# Side-chain replacements in a nanobody against UPF0738 protein AMD01_00695

Target, the Bacillaceae UPF0738 protein AMD01_00695: MQKRIEVKKSHSDQDTVYLTSELFDGEITQASATGQMITDSDHVSFIYLVDINDQFTYVSLTKEVWPHLKEVLTHNKNVKLTINDTEIELPGVKEELSYLVENIEGNANYGDDMVNEVERVFLDKEEQ

Starting nanobody (VHH): QVQLVETGGGLVQPGGSLRLSCTASGFTFSNYIMNWVRQAPGKGLEWLSSILRNGGASWYADSVKGRFTISRDNAKNTLYLQMNSLQPDDTAVYFCAKSAGNDISPGMDYWGQGTQVTVSS

Backbone model:
């Protein structure tokens, strides 16, 4: 029921992380960010929930973009997402991602692969 | 200790309405997906609805979509279920449940004791 699109491409500048998703199947007449994130532990990804055409789409932020997501936390960057040439701002990423990283640390409910990768990418520098 | 306490159940006639409440304690309520589940007499558990941490999105089982509305008040640590157009088949014990994690397929790790809803003429 919920559509899922993957984000494997990103770049950043001083103030902003730019995410580019794979193509959304169909025409986008309305797209808005919900400000909410969850995880997809089975695919080792974070999900940003976007409302596209009055239905929620899971925007899967795969490991390829995690280094840039870390910059949101460490350098307080804004986040923009491009879907089918439509660009929207993703509010709340710093707050939601911060919470998820803390909630996942050492938490077996998320499974070993998710916990290990989150700890490696997001928490390794903080432990030093 | 996580505690979830449901209230608001009771006897109602077909076509009637009830509003269930679930008061949460022992965890940071606003950090978790919350759920409503019911169990009809002699039946298994039926998931009804889930709501994200800040209330920005919610989902419903087909059996209740359009009749039931999930909501939350994070300032009061309370989850709600507004149930309209109740029918005898909605007779069940209704449980509030906390998701174990903030995942697209979370388990539910803590449950309330439930509140009885009976729809009968």
């Amino acid at each position: 029921m919920q559509k899922r699109i993957e984000v494997k491409k990103s770049h950043s500048d001083q103030d902003t992380v730019y995410l580019t998703s794979e193509l959304f199947d169909g025409e986008i007449t309305q797209a808005s960010a919900t400000g909410q994130m969850i995880t997809d532990s089975d695919h080792v990804s974070f999900i940003y929930l976007v409302d596209i055409n009055d239905q929620f789409t899971y925007v899967s932020l795969t490991k390829e973009v995690w280094p840039h997501l870390k910059e949101v936390l460490t350098h307080n960057k804004n986040v923009k997402l491009t879907i089918n040439d439509t660009e929207i701002e993703l509010p709340g990423v710093k707050e939601e991602l911060s919470y998820l990283v803390e909630n996942i640390e050492g938490n077996a409910n998320y499974g070993d692969d998710m916990v290990n990768e989150v700890e490696r990418v997001f928490l390794d520098k903080e432990e030093q | 200790q996580v505690q979830l306490v449901e209230t608001g159940g009771g006897l109602v006639q077909p076509g009637g309405s009830l509003r269930l409440s679930c008061t949460a304690s022992g965890f940071t309520f606003s950090n978790y997906i919350m759920n409503w589940v019911r169990q009809a007499p002699g039946k298994g558990l039926e998931w009804l609805s889930s709501i994200l941490r800040n209330g920005g999105a919610s989902w419903y089982a087909d059996s209740v979509k359009g009749r039931f509305t999930i909501s939350r008040d994070n300032a009061k640590n309370t989850l709600y279920l507004q149930m309209n157009s109740l029918q005898p088949d909605d007779t069940a014990v209704y449980f509030c449940a906390k998701s174990a994690g903030n995942d697209i397929s979370p388990g539910m790790d803590y449950w309330g004791q439930g509140t009885q809803v009976t729809v009968s003429s």

The site spanned strands, helices and loops of the target. The strands supplied Met37 through Asp40, flanked by loop residues Gln36 and Ser41, and a largely hydrophobic patch of Leu49, Phe56 and Tyr58. The helices contributed Glu96, Tyr99, Leu100, Asn103, Asn109 and Tyr110.

All three of the nanobody's binding loops, CDR1 to CDR3, met this surface. Residues are numbered sequentially along each chain, not by an antibody scheme. Every structure and binding outcome here was predicted in silico, and none was measured.

## Mutant 1: G56K

With G56K in CDR2, the nanobody ranked about level with the starting design. Gly56 had only grazed the target's Gln36 and Phe56, and lysine did no more than brush Thr34 and Phe56. The long, charged side chain apparently found no useful partner, and glycine was retained.

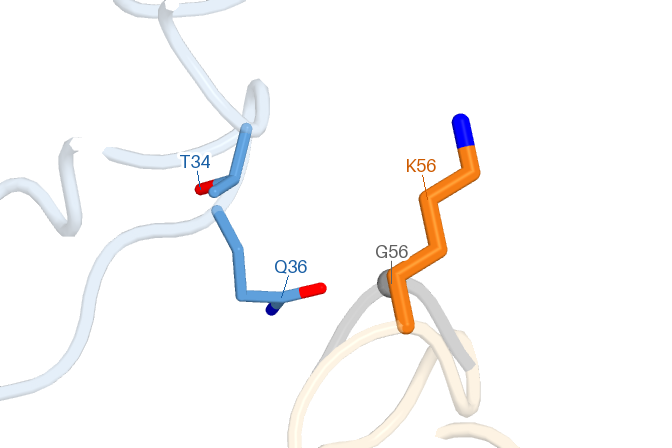
G56K beside target Thr34 and Gln36, with the old residue in gray, the new side chain in orange and target residues in blue. These views use one predicted model apiece and draw its polar contacts as dashes; the text follows the consensus of the predictions, so the two can differ.

## Mutant 2: A57V

The CDR2 replacement A57V was favored by the calculation and was carried forward. Alanine had rested against the target's Phe56 alone, whereas valine also reached Gln36 and Leu49. Its branched side chain probably covered this hydrophobic patch more fully while adding little bulk.

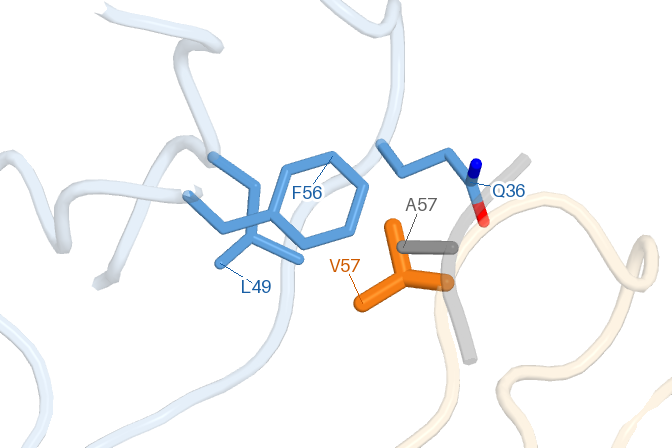
A57V with target Gln36, Leu49 and Phe56.

## Mutant 3: N102W

N102W, in CDR3, ranked far lower than the best design so far. Asn102 had hydrogen-bonded through its backbone to the target's Thr39 and Tyr110, and through its side chain to Tyr99 and Asn103, while lying against Leu100. The tryptophan mutant could not be placed reliably, so it is only an inference that the large ring overcrowded this polar junction.

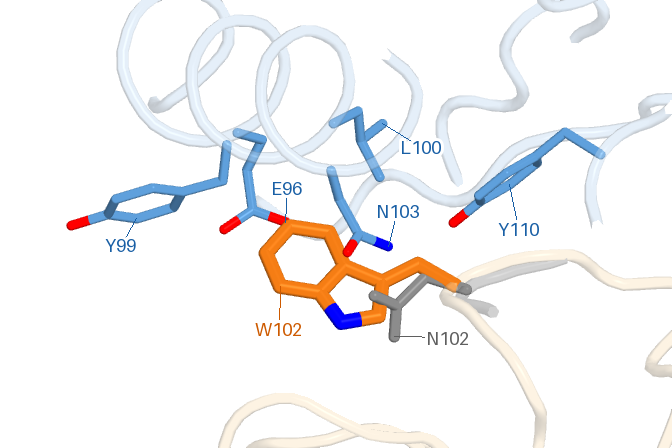
N102W among target Glu96, Tyr99, Leu100, Asn103 and Tyr110.

## Mutant 4: N54T

N54T, in CDR2, left the ranking essentially unchanged and was not kept. Threonine preserved a hydrogen bond to the target's Gln36 but lacked asparagine's packing against it. The binder's Arg53 also lost its bond to the backbone of target Met37. The contacts do not explain why these losses mattered so little.

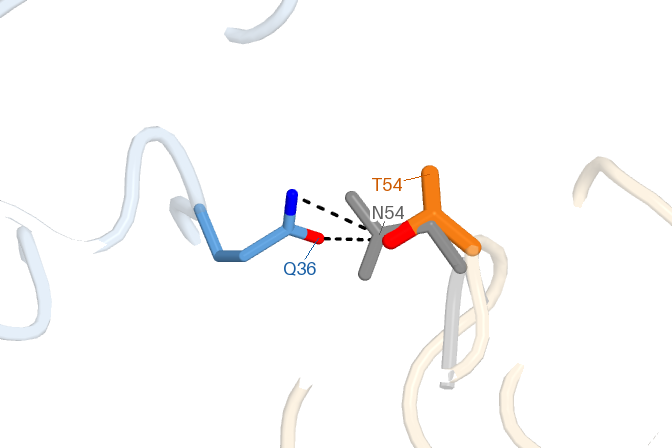
N54T next to target Gln36.

## Mutant 5: R53E

The CDR2 mutant R53E was expected to be a much weaker binder than the best design so far. Arg53 had formed a salt bridge with the target's Glu96, hydrogen-bonded to the Met37 backbone and leaned on Tyr99. No dependable pose emerged with glutamate, whose negative charge would plausibly turn attraction to Glu96 into repulsion.

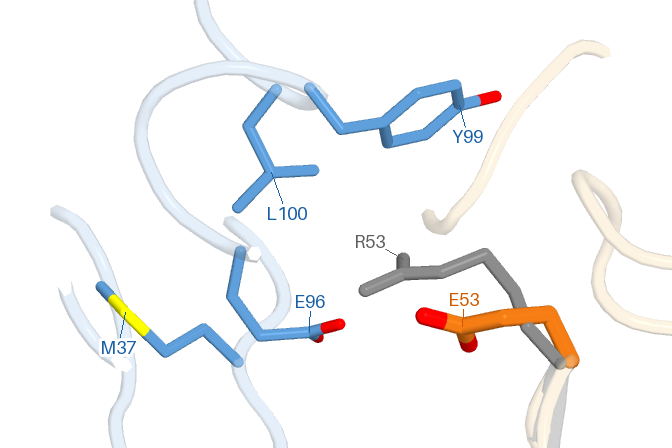
R53E laid onto the earlier design's pose, with target Met37, Glu96, Tyr99 and Leu100.

## Mutant 6: N31G

N31G, in CDR1, outperformed the best design so far in silico and was kept alongside A57V. Glycine gave up asparagine's packing against the target's Tyr99 but still bonded to it through the backbone. Contacts alone do not account for the gain, though glycine's flexibility may have let that hydrogen bond form with less strain.

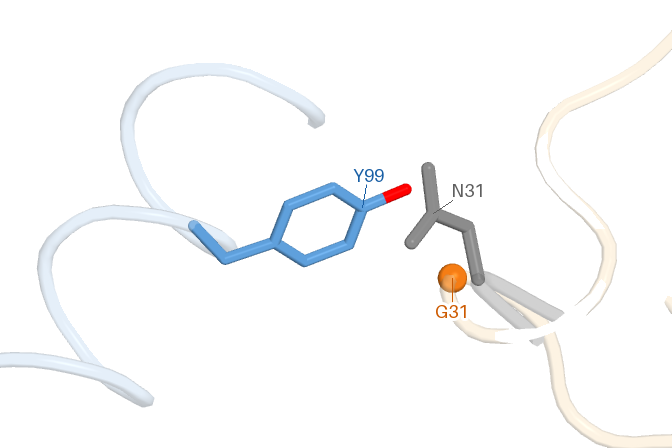
N31G beside target Tyr99.

## Mutant 7: D103I

The calculation disfavored D103I in CDR3. The binder's Asp103 had hydrogen-bonded to the target's Thr39 and to both the side chain and backbone of Ser41. Isoleucine instead lay against target Tyr110, while the binder's Val57 picked up contact with target Gln36. The added packing seemingly could not repay the lost hydrogen bonds, and aspartate stayed.

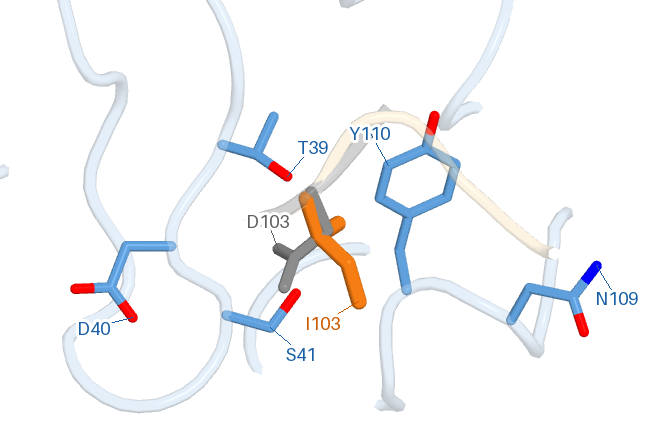
D103I with target Thr39, Asp40, Ser41, Asn109 and Tyr110.

## Mutant 8: G31A

G31A, which added a methyl group in CDR1, ranked lower than the best design so far. Glycine's backbone bond to the target's Tyr99 disappeared and alanine made no lasting contact, although the binder's Val57 gained packing against target Gln36. With both alanine and asparagine trailing glycine, the loop may have preferred a shape most easily adopted without a side chain.

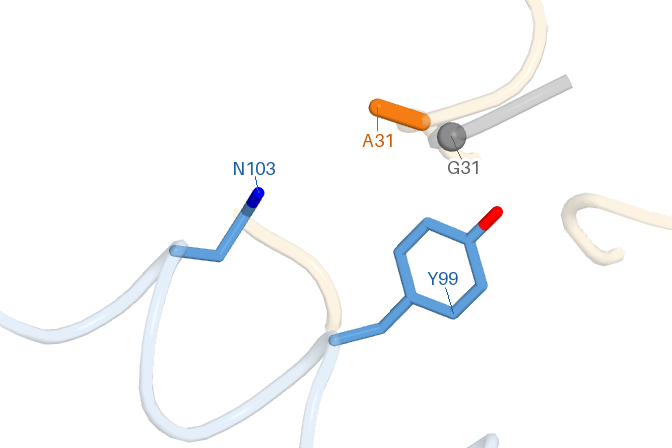
G31A near target Tyr99 and Asn103.

## Mutant 9: N102F

The CDR3 replacement N102F underperformed by a wide margin in silico. Phenylalanine kept the backbone bonds to the target's Thr39 and Tyr110 and pressed against Leu100 and Asn103. However, the hydrogen bond to Asn103 vanished, as did that between binder Arg53 and the target's Met37 backbone. Together with the tryptophan result, this suggested that aromatic bulk could not stand in for a small polar group here.

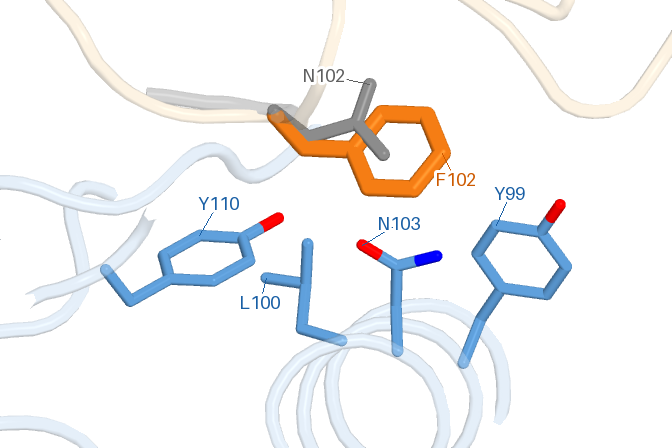
N102F among target Tyr99, Leu100, Asn103 and Tyr110.

## Mutant 10: R53L

R53L, in CDR2, was heavily disfavored by the calculation, and its position on the target was uncertain. A leucine side chain could supply neither arginine's salt bridge to target Glu96 nor its bond to the Met37 backbone. Because leucine is neutral, losing those polar links appeared costly even without charge repulsion.

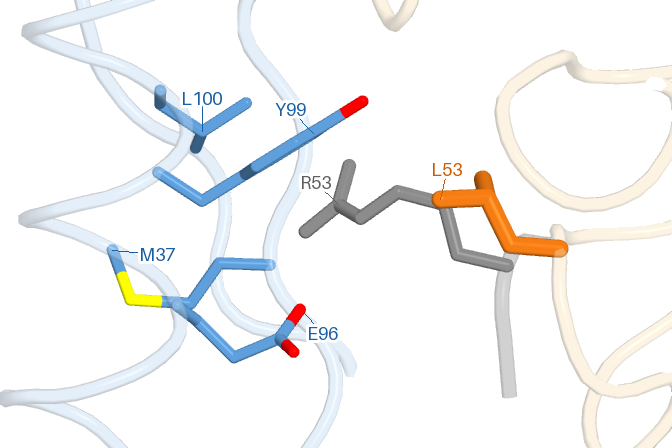
R53L with target Met37, Glu96, Tyr99 and Leu100.

## Mutant 11: V57Y

With V57Y in CDR2, the nanobody was expected to be a weaker binder than the best design so far. Tyrosine kept valine's contacts with the target's Leu49 and Phe56 and added a hydrogen bond to Gln2, but no longer packed against Thr34. The binder's Trp59 also parted from target Tyr58, suggesting that the larger ring disturbed its neighbors.

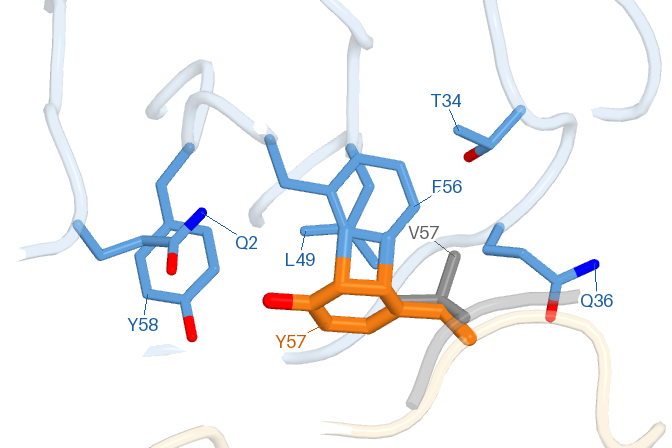
V57Y with target Gln2, Thr34, Gln36, Leu49, Phe56 and Tyr58.

## Mutant 12: D103Y

D103Y, in CDR3, ranked far lower than the best design so far. It yielded no trustworthy arrangement to compare with aspartate's bonds to the target's Thr39 and Ser41. Like isoleucine, tyrosine lacks a compact carboxylate to accept those hydrogen bonds, and its greater size may have compounded the loss.

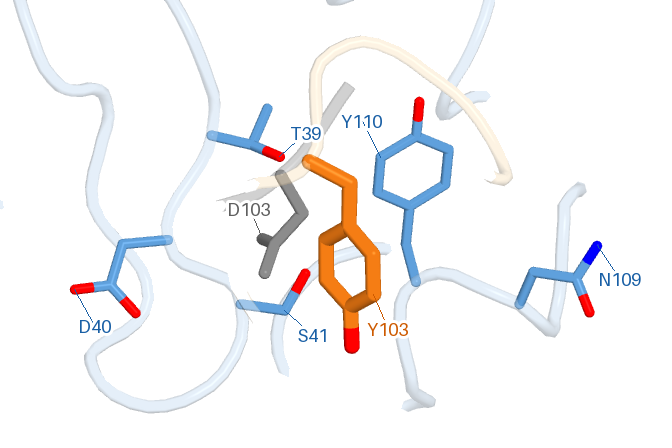
D103Y near target Thr39, Asp40, Ser41, Asn109 and Tyr110.

## Mutant 13: R53H

The CDR2 mutant R53H underperformed in silico, and arginine stayed. Histidine still leaned on the target's Tyr99, but offered Glu96 a hydrogen bond in place of the salt bridge and missed the Met37 backbone. This partial imitation of arginine may explain why it cost less than glutamate or leucine.

Other contacts shifted too. The binder's Ala100 and Asn102 gained hydrogen bonds to target Asn109 and Tyr99, respectively, and its Val57 exchanged target Thr34 for Gln36. Binder Leu52 and Asn54 lost their packing against target Ile38 and Gln36.

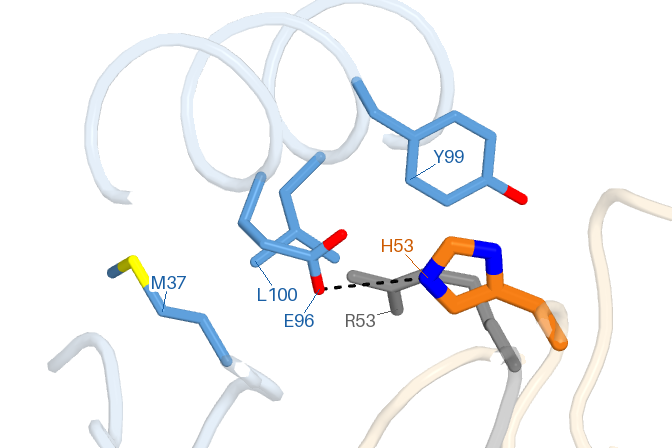
R53H beside target Met37, Glu96, Tyr99 and Leu100.

## Mutant 14: G101I

G101I, in CDR3, was expected to be a much stronger binder and became the best design so far, retaining N31G/A57V. Glycine had merely skimmed the target's Tyr110, whereas isoleucine settled against both Asn109 and Tyr110. The hydrophobic side chain probably filled unused space beside these helical residues, where a tyrosine ring offers a broad surface for packing.

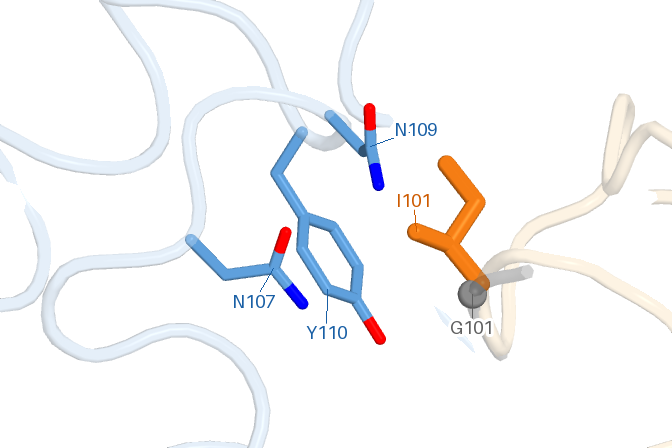
G101I with target Asn107, Asn109 and Tyr110.

## Mutant 15: V57H

V57H, in CDR2, ranked lower than the best design so far. Valine had touched the target's Thr34, Leu49 and Phe56, but histidine kept only Phe56. Binder Leu52 also lost target Ile38, and binder Trp59 lost target Leu49. As with tyrosine, a ring with polar atoms seemed to unsettle packing that accommodated valine well.

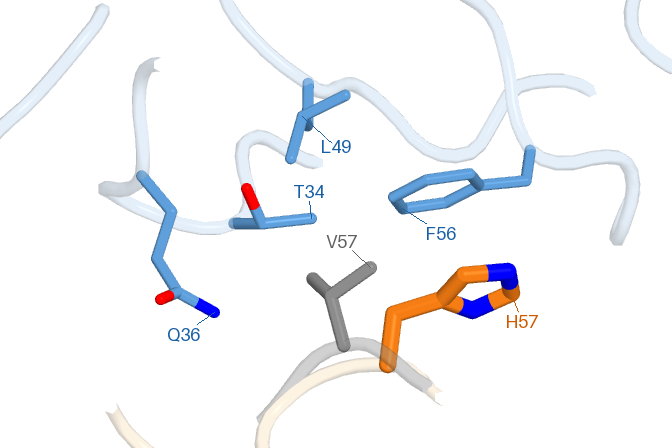
V57H among target Thr34, Gln36, Leu49 and Phe56.

## Mutant 16: L52I

The calculation showed no clear preference for or against L52I in CDR2, so leucine remained. Isoleucine held on to the target's Gln36 and Ile38 but not Leu49. Meanwhile, binder Trp59 gained a hydrogen bond to target Tyr58, and the backbone of binder Asn54 lost its bond to target Gln36. These changes may have roughly canceled out.

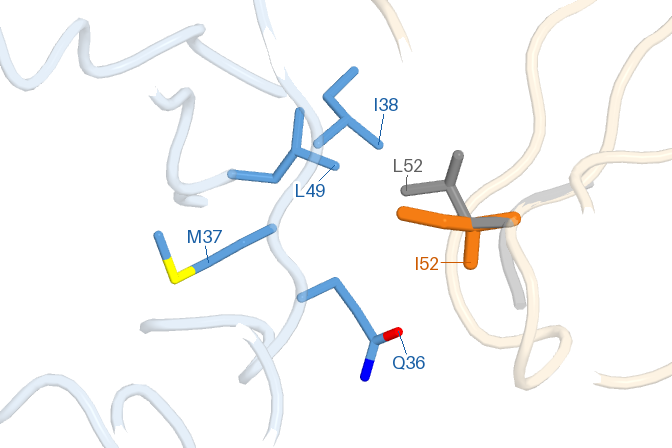
L52I next to target Gln36, Met37, Ile38 and Leu49.

## Mutant 17: W59L

W59L, in CDR2, ranked on a par with the best design so far and was not adopted. Tryptophan had lain across the target's Gln2, Leu49 and Tyr58, while leucine scarcely reached Tyr58. Binder Asn54 also lost its backbone bond to target Gln36. The contacts leave this tolerance unexplained, a reminder that broad contact need not mean a large contribution.

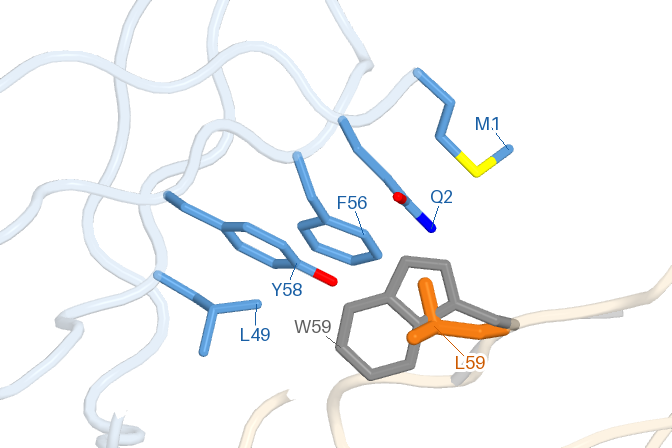
W59L with target Met1, Gln2, Leu49, Phe56 and Tyr58.

## What the predictions favor at this site

The best design overall carried N31G/A57V/G101I and was expected to be a much stronger binder than the starting nanobody.

Its sequence: QVQLVETGGGLVQPGGSLRLSCTASGFTFSGYIMNWVRQAPGKGLEWLSSILRNGGVSWYADSVKGRFTISRDNAKNTLYLQMNSLQPDDTAVYFCAKSAINDISPGMDYWGQGTQVTVSS

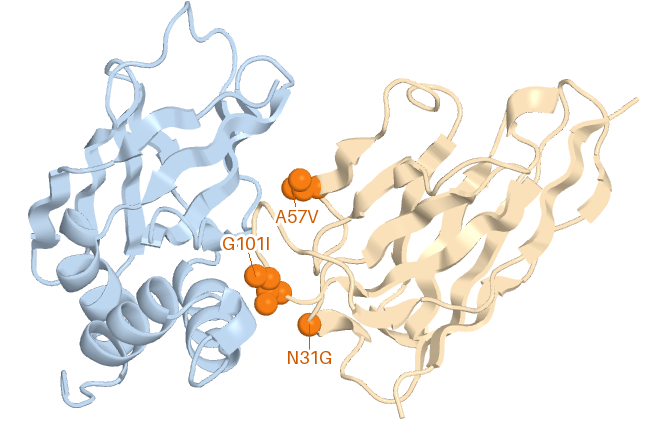
The whole final complex, with the target in pale blue, the binder in pale orange and the replacements N31G/A57V/G101I as orange spheres.

The predictions favor a polar core in which the backbones of binder residues 102 and 104 pair with the target's strand at Thr39. Around it, they favor the binder's small Asn102 facing target Asn103, its Asp103 bonding to target Thr39 and Ser41, and its long, positive Arg53 reaching target Glu96 and the Met37 backbone. Every replacement tried at binder positions 53, 102 and 103 ranked lower, arguing against aromatic or purely hydrophobic side chains there, and against negative charge at 53.

Beside that core, they favor branched hydrophobic residues on the binder: isoleucine at 101 against target Asn109 and Tyr110, and valine at 57 against target Leu49 and Phe56, where alanine seemed too small and rings fitted less well. Binder position 31 did best as glycine, with its backbone bonded to target Tyr99. Binder positions 52, 54, 56 and 59 appeared more forgiving, although each was tested with only one alternative.